# An acidic helix end and its apolar neighbours: a nanobody interface examined step by step

The most distinctive feature of this site is an aspartate at the end of a target helix, where the binder's second loop gathers around it with several hydrogen bonds. The target is a stress-response A/B barrel domain-containing protein from Rhodocyclales, and the binder is a nanobody. All structures and binding effects described here are computed, not measured.

Target sequence: MAARQDEGAAGDAVRARPGGQGARICGGRVIHHLVLFRLRPGVAREDARLARVLAQMDELPGRIGLIRGWEHGWNLVADAQAWDYGLHAQFGDRAALEAYFDHPAHLPVLAQWEEIAELAFCDFEE

Starting nanobody sequence: QVQLQESGGGLVQPGGSLRLSCAASGTTFIPLILGWYRQAPGKERELVASISKGGNTYYAESVEGRFTISRDNVKNTLYLQMNSLKPEDTAMYYCRDILRQSWGQGTQVTVSS

Predicted structure:
């Protein structure tokens, strides 16, 4: 599924491969952090709070060096069960994922999203 | 699933203090992000404060400077110290394991003369 990517690596080689991975990381297993967002009733795509949180979300890879993959975007296929927006993040291991959750830049972004959306999470290793 | 049980709510006069507690059980894992939410009559549930496993905190603007969130990772317990309480703080307060999306049953805080 989710599109993209890619270049050489520092230390461990990062390789592009076919499939829905988006993973640029080579040399070992990675942690995939998936988040789905469903906007609360009354929140339009033009809502200023949404624009603000999306801008802050784009800044997170520059603030949090633990992030090794970062892709997000709107749902493309209309369906009653489809969520509105998705994030796919990648981390080198479980310790990096936990440090990301502990990072001071993360909590405010999470809180701003929760104000305007319902969130669902799935974390897996591949 | 984590089971969450709040306590410490009650009736208090304006300007008073309360300390809420939330015991987490049903797991040996330490929750990565815990939070306090509240819901006043006729309003949506809102985040009051959150705290990461490593101790980083976030506060809603309406409570910053008056409330203090903390956690004890050994006892797997979350706390909310509420000082300088106002009638606007009257609500049902809920503890949440944010990443596992688990909620407690809530504890009522009522601030009135």
């Amino acid at each position: 599924m989710a599109a993209r990517q890619d270049e050489g690596a520092a230390g461990d080689a990062v390789r592009a491969r076919p499939g829905g991975q988006g993973a640029r990381i080579c040399g070992g297993r990675v942690i995939h952090h998936l988040v789905l967002f469903r906007l609360r009733p009354g929140v339009a795509r033009e809502d200023a709070r949404l624009a603000r949180v999306l801008a802050q979300m784009d800044e997170l890879p520059g603030r949090i060096g633990l992030i090794r993959g970062w892709e997000h975007g709107w749902n493309l296929v209309a369906d009653a069960q489809a969520w509105d927006y998705g994030l796919h993040a990648q981390f080198g291991d479980r310790a990096a994922l936990e440090a990301y959750f502990d990072h001071p830049a993360h909590l405010p972004v999470l809180a701003q999203w929760e104000e305007i959306a319902e969130l669902a999470f799935c974390d897996f290793e591949e | 699933q984590v089971q969450l049980q709040e306590s410490g709510g009650g009736l208090v006069q304006p300007g008073g203090s309360l300390r809420l507690s939330c015991a987490a059980s049903g797991t040996t894992f330490i929750p990565l992000i815990l939070g306090w939410y509240r819901q006043a009559p006729g309003k949506e549930r809102e985040l009051v404060a959150s705290i990461s496993k490593g101790g980083n905190t976030y506060y809603a603007e309406s409570v910053e400077g008056r409330f203090t969130i903390s956690r004890d990772n050994v006892k797997n317990t979350l706390y909310l110290q509420m000082n300088s309480l106002k009638p606007e703080d009257t609500a049902m307060y809920y503890c949440r394991d944010i990443l596992r999306q688990s909620w407690g049953q809530g504890t009522q805080v009522t601030v009135s003369s």

Residues are numbered sequentially along each chain shown, not by an antibody scheme. Every mutation is in the nanobody.

The aspartate is target Asp102. In the starting model, binder Ser52 hydrogen-bonds to it, the backbones of binder Lys53 and Gly54 do the same, and the side chain of binder Asn56 reaches its backbone. Beside this polar cluster lies an apolar strip that includes target Phe101, Leu107 and Ala111. Binder Leu32 and Ile33 in CDR1 and the framework residue Leu47 pack here. Further along, binder Arg96 in CDR3 forms a salt bridge with target Glu114, and binder Leu99 packs against target Phe101 and Phe121.

Each step below changes the parent, meaning the best design so far.

## The CDR2 and CDR1 surfaces over the helix

The first step introduces p.Thr57Met in CDR2. Predicted binding is essentially unchanged, and the parent stays as it was. Thr57 sits at the margin of the interface, with only a slight contact to target Leu107, and the longer methionine makes no more of it. A side chain so peripheral probably has little influence on binding.

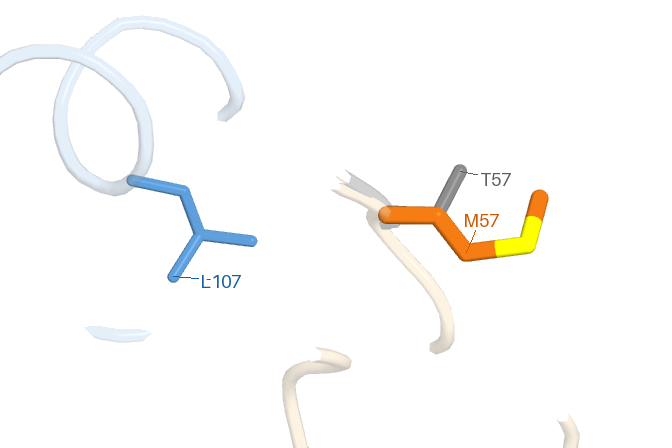
Close-up of p.Thr57Met with target Leu107; the old side chain is gray, the new one orange and the target's residues blue. Only one of the repeated predictions is pictured each time, with dashes for its possible hydrogen bonds; the text follows the consensus of the predictions, so the two can differ.

The next step places an aromatic ring in the same loop, with p.Gly54Phe. The mutation is predicted to weaken binding severely, and the parent is kept. Gly54 has no side chain and meets target Asp102 through a backbone hydrogen bond. With phenylalanine, the model no longer settles on a reliable binding arrangement. A large apolar ring is probably a poor fit beside a charged aspartate.

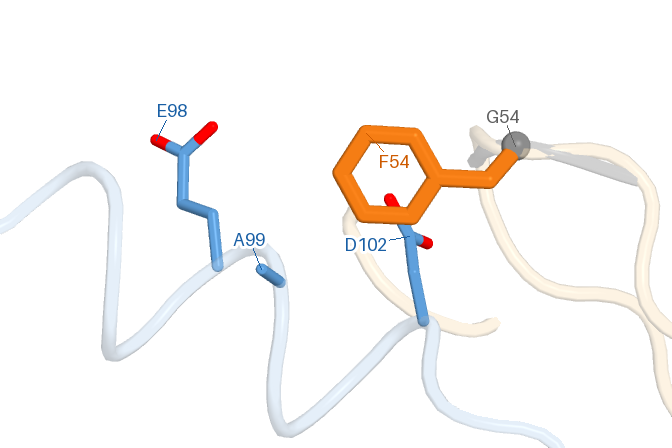
Close-up of p.Gly54Phe, laid onto the earlier design's pose, with target Glu98, Ala99 and Asp102.

In CDR1, the step is p.Ile33Met. The predicted effect is strongly negative, so isoleucine remains. Ile33 packs against target Phe101 and Leu107, and the methionine variant yields no dependable pose. Both side chains are hydrophobic, so lost hydrophobicity cannot be the reason, and the contacts do not supply another.

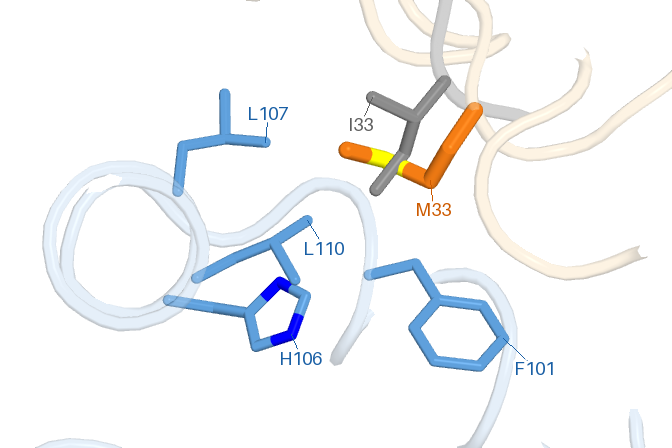
Close-up of p.Ile33Met with target Phe101, His106, Leu107 and Leu110.

Back in CDR2, p.Ser52His is expected to reduce affinity greatly, and the parent is retained. Ser52 both hydrogen-bonds to and packs against target Asp102. Histidine can also form hydrogen bonds, yet the model finds no trustworthy placement for it. Its larger size is a plausible cause.

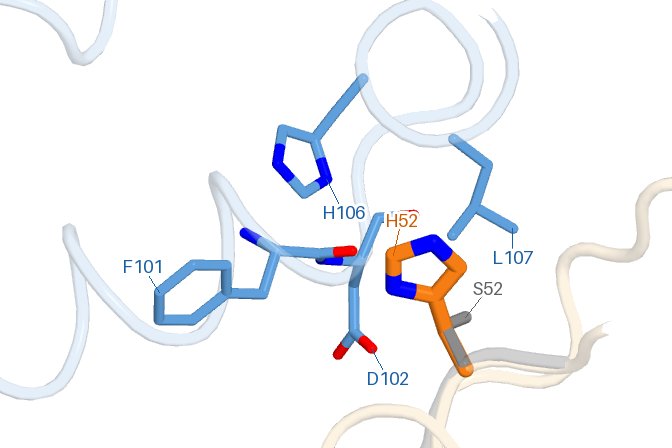
Close-up of p.Ser52His, laid onto the earlier design's pose, with target Phe101, Asp102, His106 and Leu107.

## CDR3 against the strands and Glu114

Attention moves to CDR3 with p.Ile98Trp. This mutation is expected to enhance affinity, a plain gain, and it is carried forward into the new parent. Ile98 only grazes target Leu110, Glu114 and Phe121. Trp98 packs against target Leu110, Leu119 and Phe121 and adds a hydrogen bond to target Glu114. In exchange, binder Gln101 loses its hydrogen bond to the backbone of target Leu119. The large aromatic side chain, which is also able to hydrogen-bond, probably more than repays that loss.

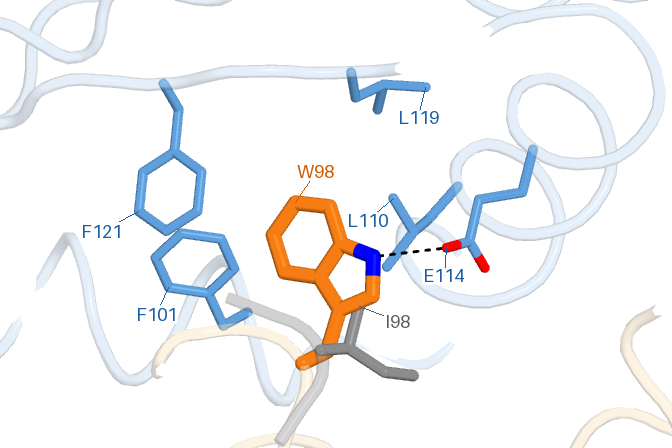
Close-up of p.Ile98Trp with target Phe101, Leu110, Glu114, Leu119 and Phe121.

## The CDR2 loop around Asp102

With Trp98 in place, the step is p.Ser52Met. Predicted binding is sharply reduced, and serine stays. The parent's Ser52 still bonds to and packs on target Asp102, whereas methionine leaves the model without a convincing complex. Methionine is bulkier than serine and cannot replace its hydroxyl group, which likely makes it unsuitable beside an acidic residue.

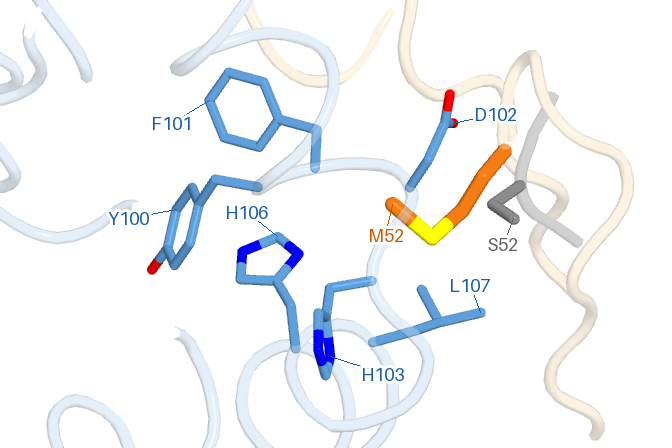
Close-up of p.Ser52Met with target Tyr100, Phe101, Asp102, His103, His106 and Leu107.

At the start of the same loop, p.Ser50Asn is predicted to weaken binding, and the parent does not change. Ser50 has only a marginal contact with target Leu107, while Asn50 packs against it. More contact therefore does not bring better predicted binding here. Perhaps a polar amide is a poor partner for a leucine side chain.

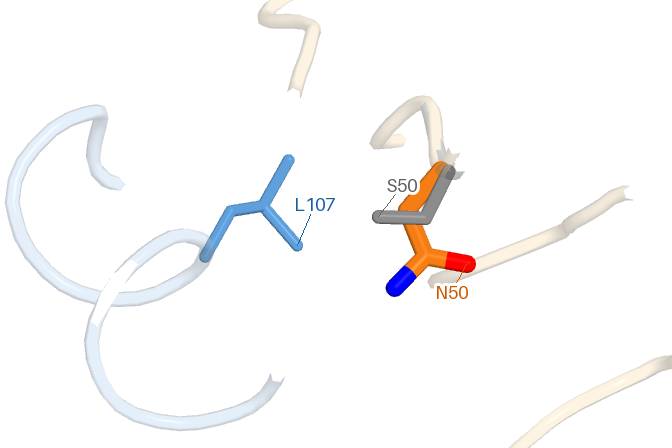
Close-up of p.Ser50Asn with target Leu107.

For p.Asn56Lys, the predicted effect is strongly negative, and asparagine is kept. The Asn56 side chain hydrogen-bonds to the backbone of target Asp102 and packs on target Pro104. The lysine variant gives no dependable pose. A positive charge near an aspartate might look attractive, but it apparently does not compensate for losing the amide.

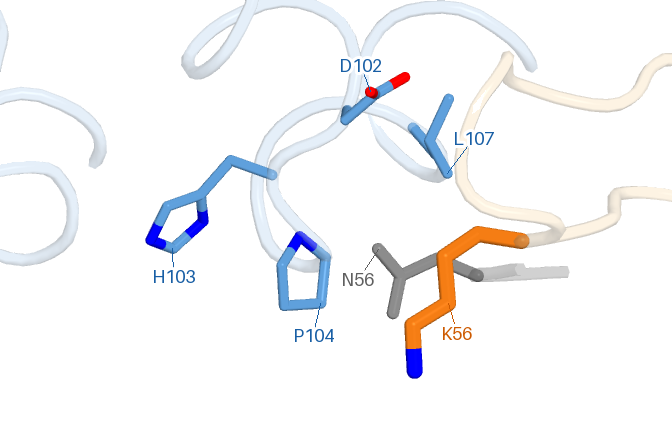
Close-up of p.Asn56Lys with target Asp102, His103, Pro104 and Leu107.

Position 54 is revisited with p.Gly54Ser. Predicted binding is improved, again by a plain margin, and Ser54 joins Trp98 in the parent. The backbone hydrogen bond to target Asp102 is preserved, and the serine side chain adds another to the same residue. A small hydroxyl-bearing side chain seems well suited to the aspartate.

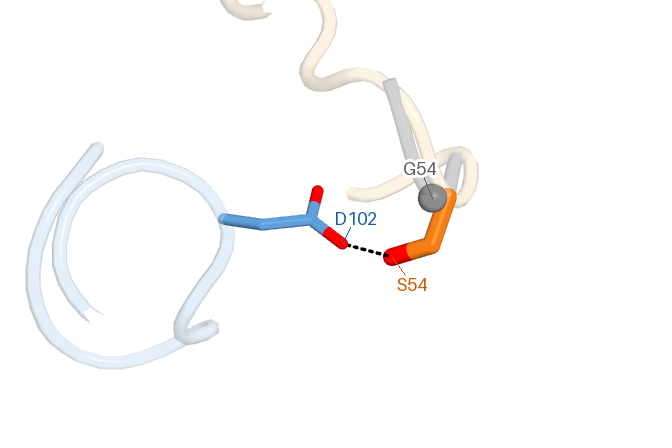
Close-up of p.Gly54Ser with target Asp102.

From this parent, p.Ser54Lys is expected to reduce affinity greatly, so Ser54 stays. Both of its hydrogen bonds to target Asp102 belong to an arrangement that the model cannot recover with lysine. Opposite charges alone evidently do not secure this contact, and the length of lysine may be the obstacle.

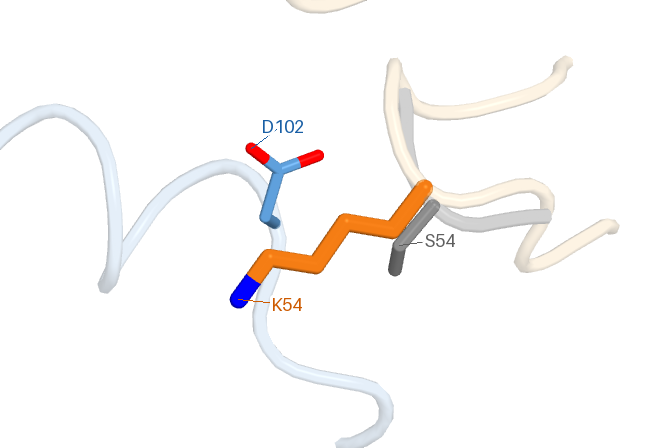
Close-up of p.Ser54Lys with target Asp102.

The same position then receives p.Ser54Tyr. This too is predicted to weaken binding by a wide margin, and the parent is unchanged. Tyrosine keeps a hydroxyl group but carries it on a large ring, and no reliable pose emerges to replace serine's two hydrogen bonds. Size again looks like the likelier problem.

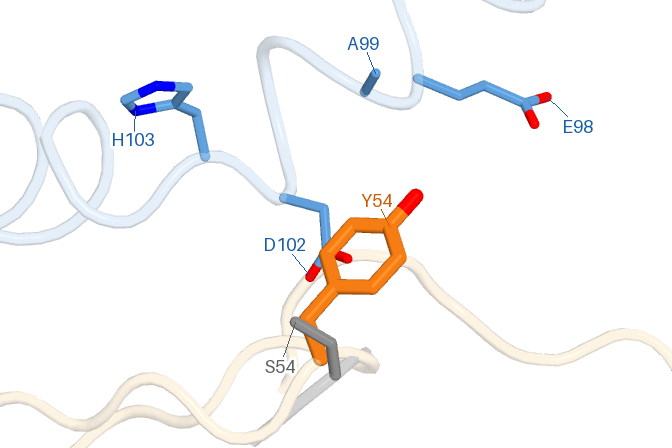
Close-up of p.Ser54Tyr, laid onto the earlier design's pose, with target Glu98, Ala99, Asp102 and His103.

At the neighbouring site, p.Ser52Trp has a strongly negative predicted effect, and Ser52 is retained. Its hydrogen bond and packing against target Asp102 give way to a model with no settled binding mode. Tryptophan is far larger than serine, and the space beside the aspartate probably cannot take it.

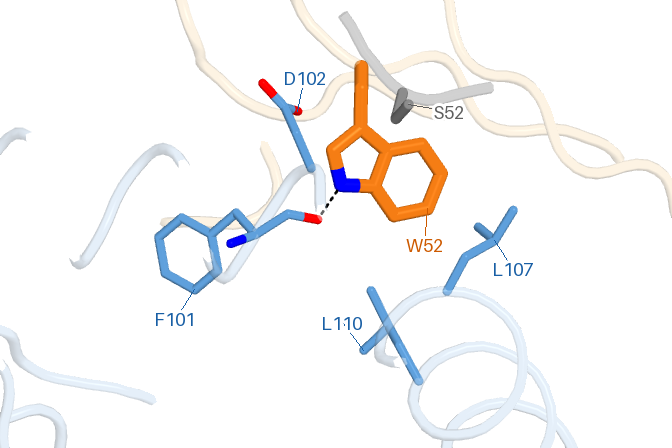
Close-up of p.Ser52Trp with target Phe101, Asp102, Leu107 and Leu110.

The step p.Asn56Gly removes a side chain altogether. Predicted binding is greatly reduced, and Asn56 remains in the parent. Glycine can offer neither the side-chain hydrogen bond to the backbone of target Asp102 nor the packing on target Pro104. The model fails to place the variant reliably, which suggests that the amide side chain matters.

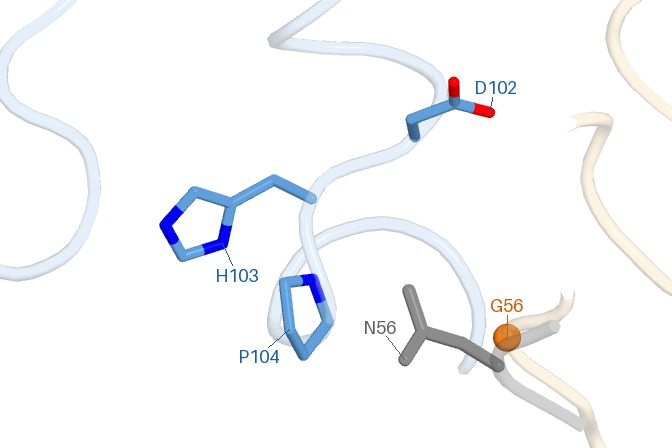
Close-up of p.Asn56Gly with target Asp102, His103 and Pro104.

## CDR1 beside Glu98 and Phe101

In CDR1, p.Leu32Ser is expected to reduce affinity, though less drastically than the previous step, and leucine is kept. Leu32 packs against target Glu98 and Phe101, while Ser32 holds no lasting contact with the target. Binder Pro31 gains packing on target Glu98, but this does not make up the difference. Serine is probably too small and polar to replace leucine against the phenylalanine.

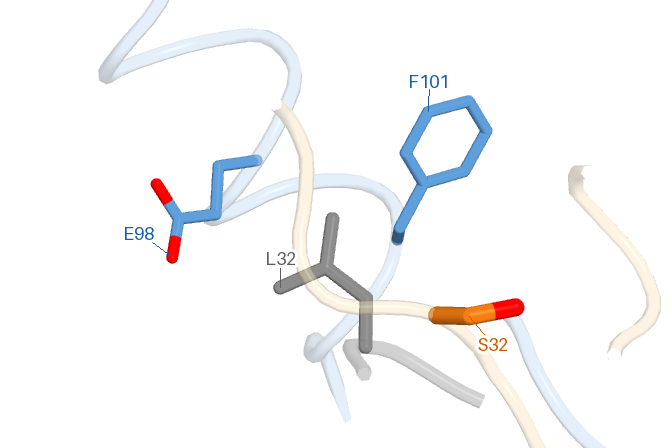
Close-up of p.Leu32Ser with target Glu98 and Phe101.

## The start of CDR2, facing Leu107 and Ala111

The step p.Ser50Asp is predicted to weaken binding severely, and the parent keeps Ser50. The serine's faint contact with target Leu107 is replaced by no dependable arrangement at all. A negative charge facing an apolar patch is a likely reason.

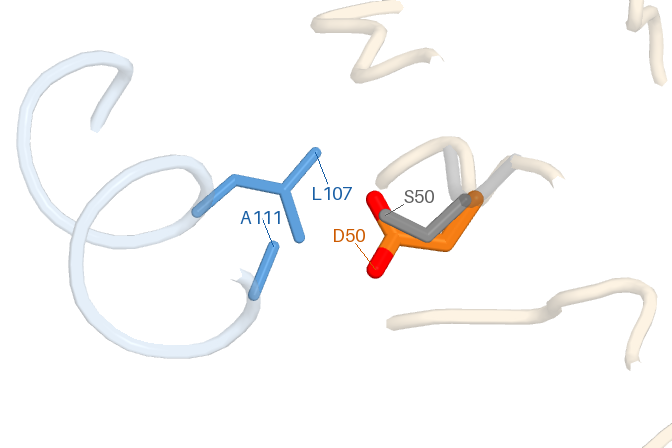
Close-up of p.Ser50Asp, laid onto the earlier design's pose, with target Leu107 and Ala111.

Next, the same residue is changed by p.Ser50Leu. The predicted effect is strongly positive, and Leu50 enters the parent alongside Trp98 and Ser54. Where Ser50 scarcely meets target Leu107, Leu50 packs against both Leu107 and Ala111. A hydrophobic side chain plausibly matches this apolar surface.

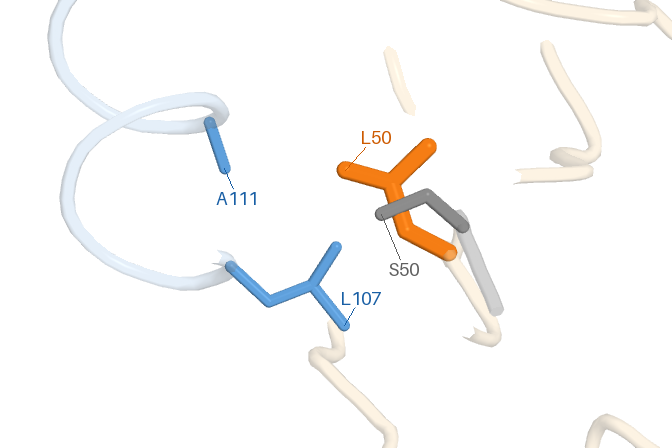
Close-up of p.Ser50Leu with target Leu107 and Ala111.

The last step is p.Thr57Val. Predicted binding stays about level, and threonine is kept. Val57 has the same slight contact with target Leu107 as Thr57. Binder Ile33 gains packing on target Phe101, without a visible benefit. As with methionine, a change at this margin seems to matter little.

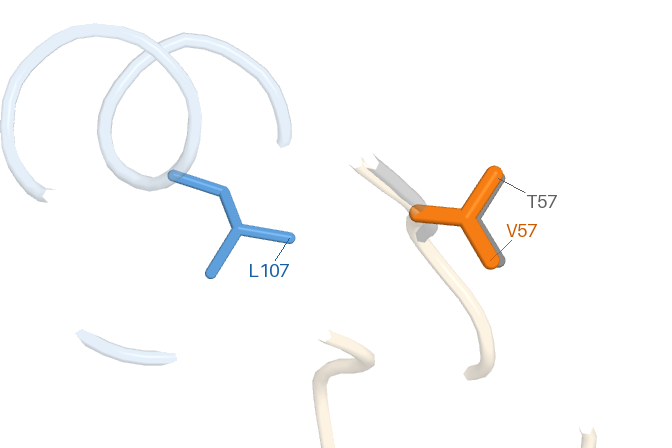
Close-up of p.Thr57Val with target Leu107.

## The complete interface

The best design carries p.Ile98Trp, p.Gly54Ser and p.Ser50Leu, and its predicted binding is far better than that of the starting nanobody.

Final nanobody sequence: QVQLQESGGGLVQPGGSLRLSCAASGTTFIPLILGWYRQAPGKERELVALISKSGNTYYAESVEGRFTISRDNVKNTLYLQMNSLKPEDTAMYYCRDWLRQSWGQGTQVTVSS

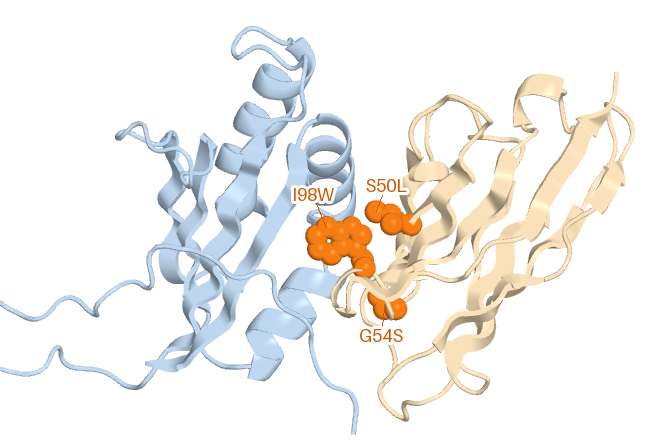
The whole final complex, with the target pale blue, the binder pale orange and the side chains that differ from the start as orange spheres.

## What this target wants from a binder

The predictions favor a compact, polar CDR2 around target Asp102. Serine is preferred at positions 52 and 54, where every larger replacement tried is strongly disfavored, whether aromatic, apolar or charged. Position 56 calls for asparagine, since neither lysine nor glycine preserves its role.

Next to this cluster, the apolar strip favors hydrophobic side chains. Leucine at position 50 suits target Leu107 and Ala111, whereas asparagine and aspartate there are disfavored. Leucine is also preferred over serine at position 32. At position 33, isoleucine is favored over methionine, for reasons the contacts leave open.

In CDR3, tryptophan at position 98 is the favored partner for target Leu110, Glu114, Leu119 and Phe121, although it is the only replacement tried there. Binder Tyr37 and Arg96 also engage Glu114 in the final model, and binder Leu47, Tyr58 and Leu99 add packing, but none of these is tested by mutation. Position 57 tolerates change and offers little to gain.

What the predictions advise against is bulk beside Asp102, even when its charge or hydroxyl group looks suitable, and polar or charged groups facing Leu107 and Ala111.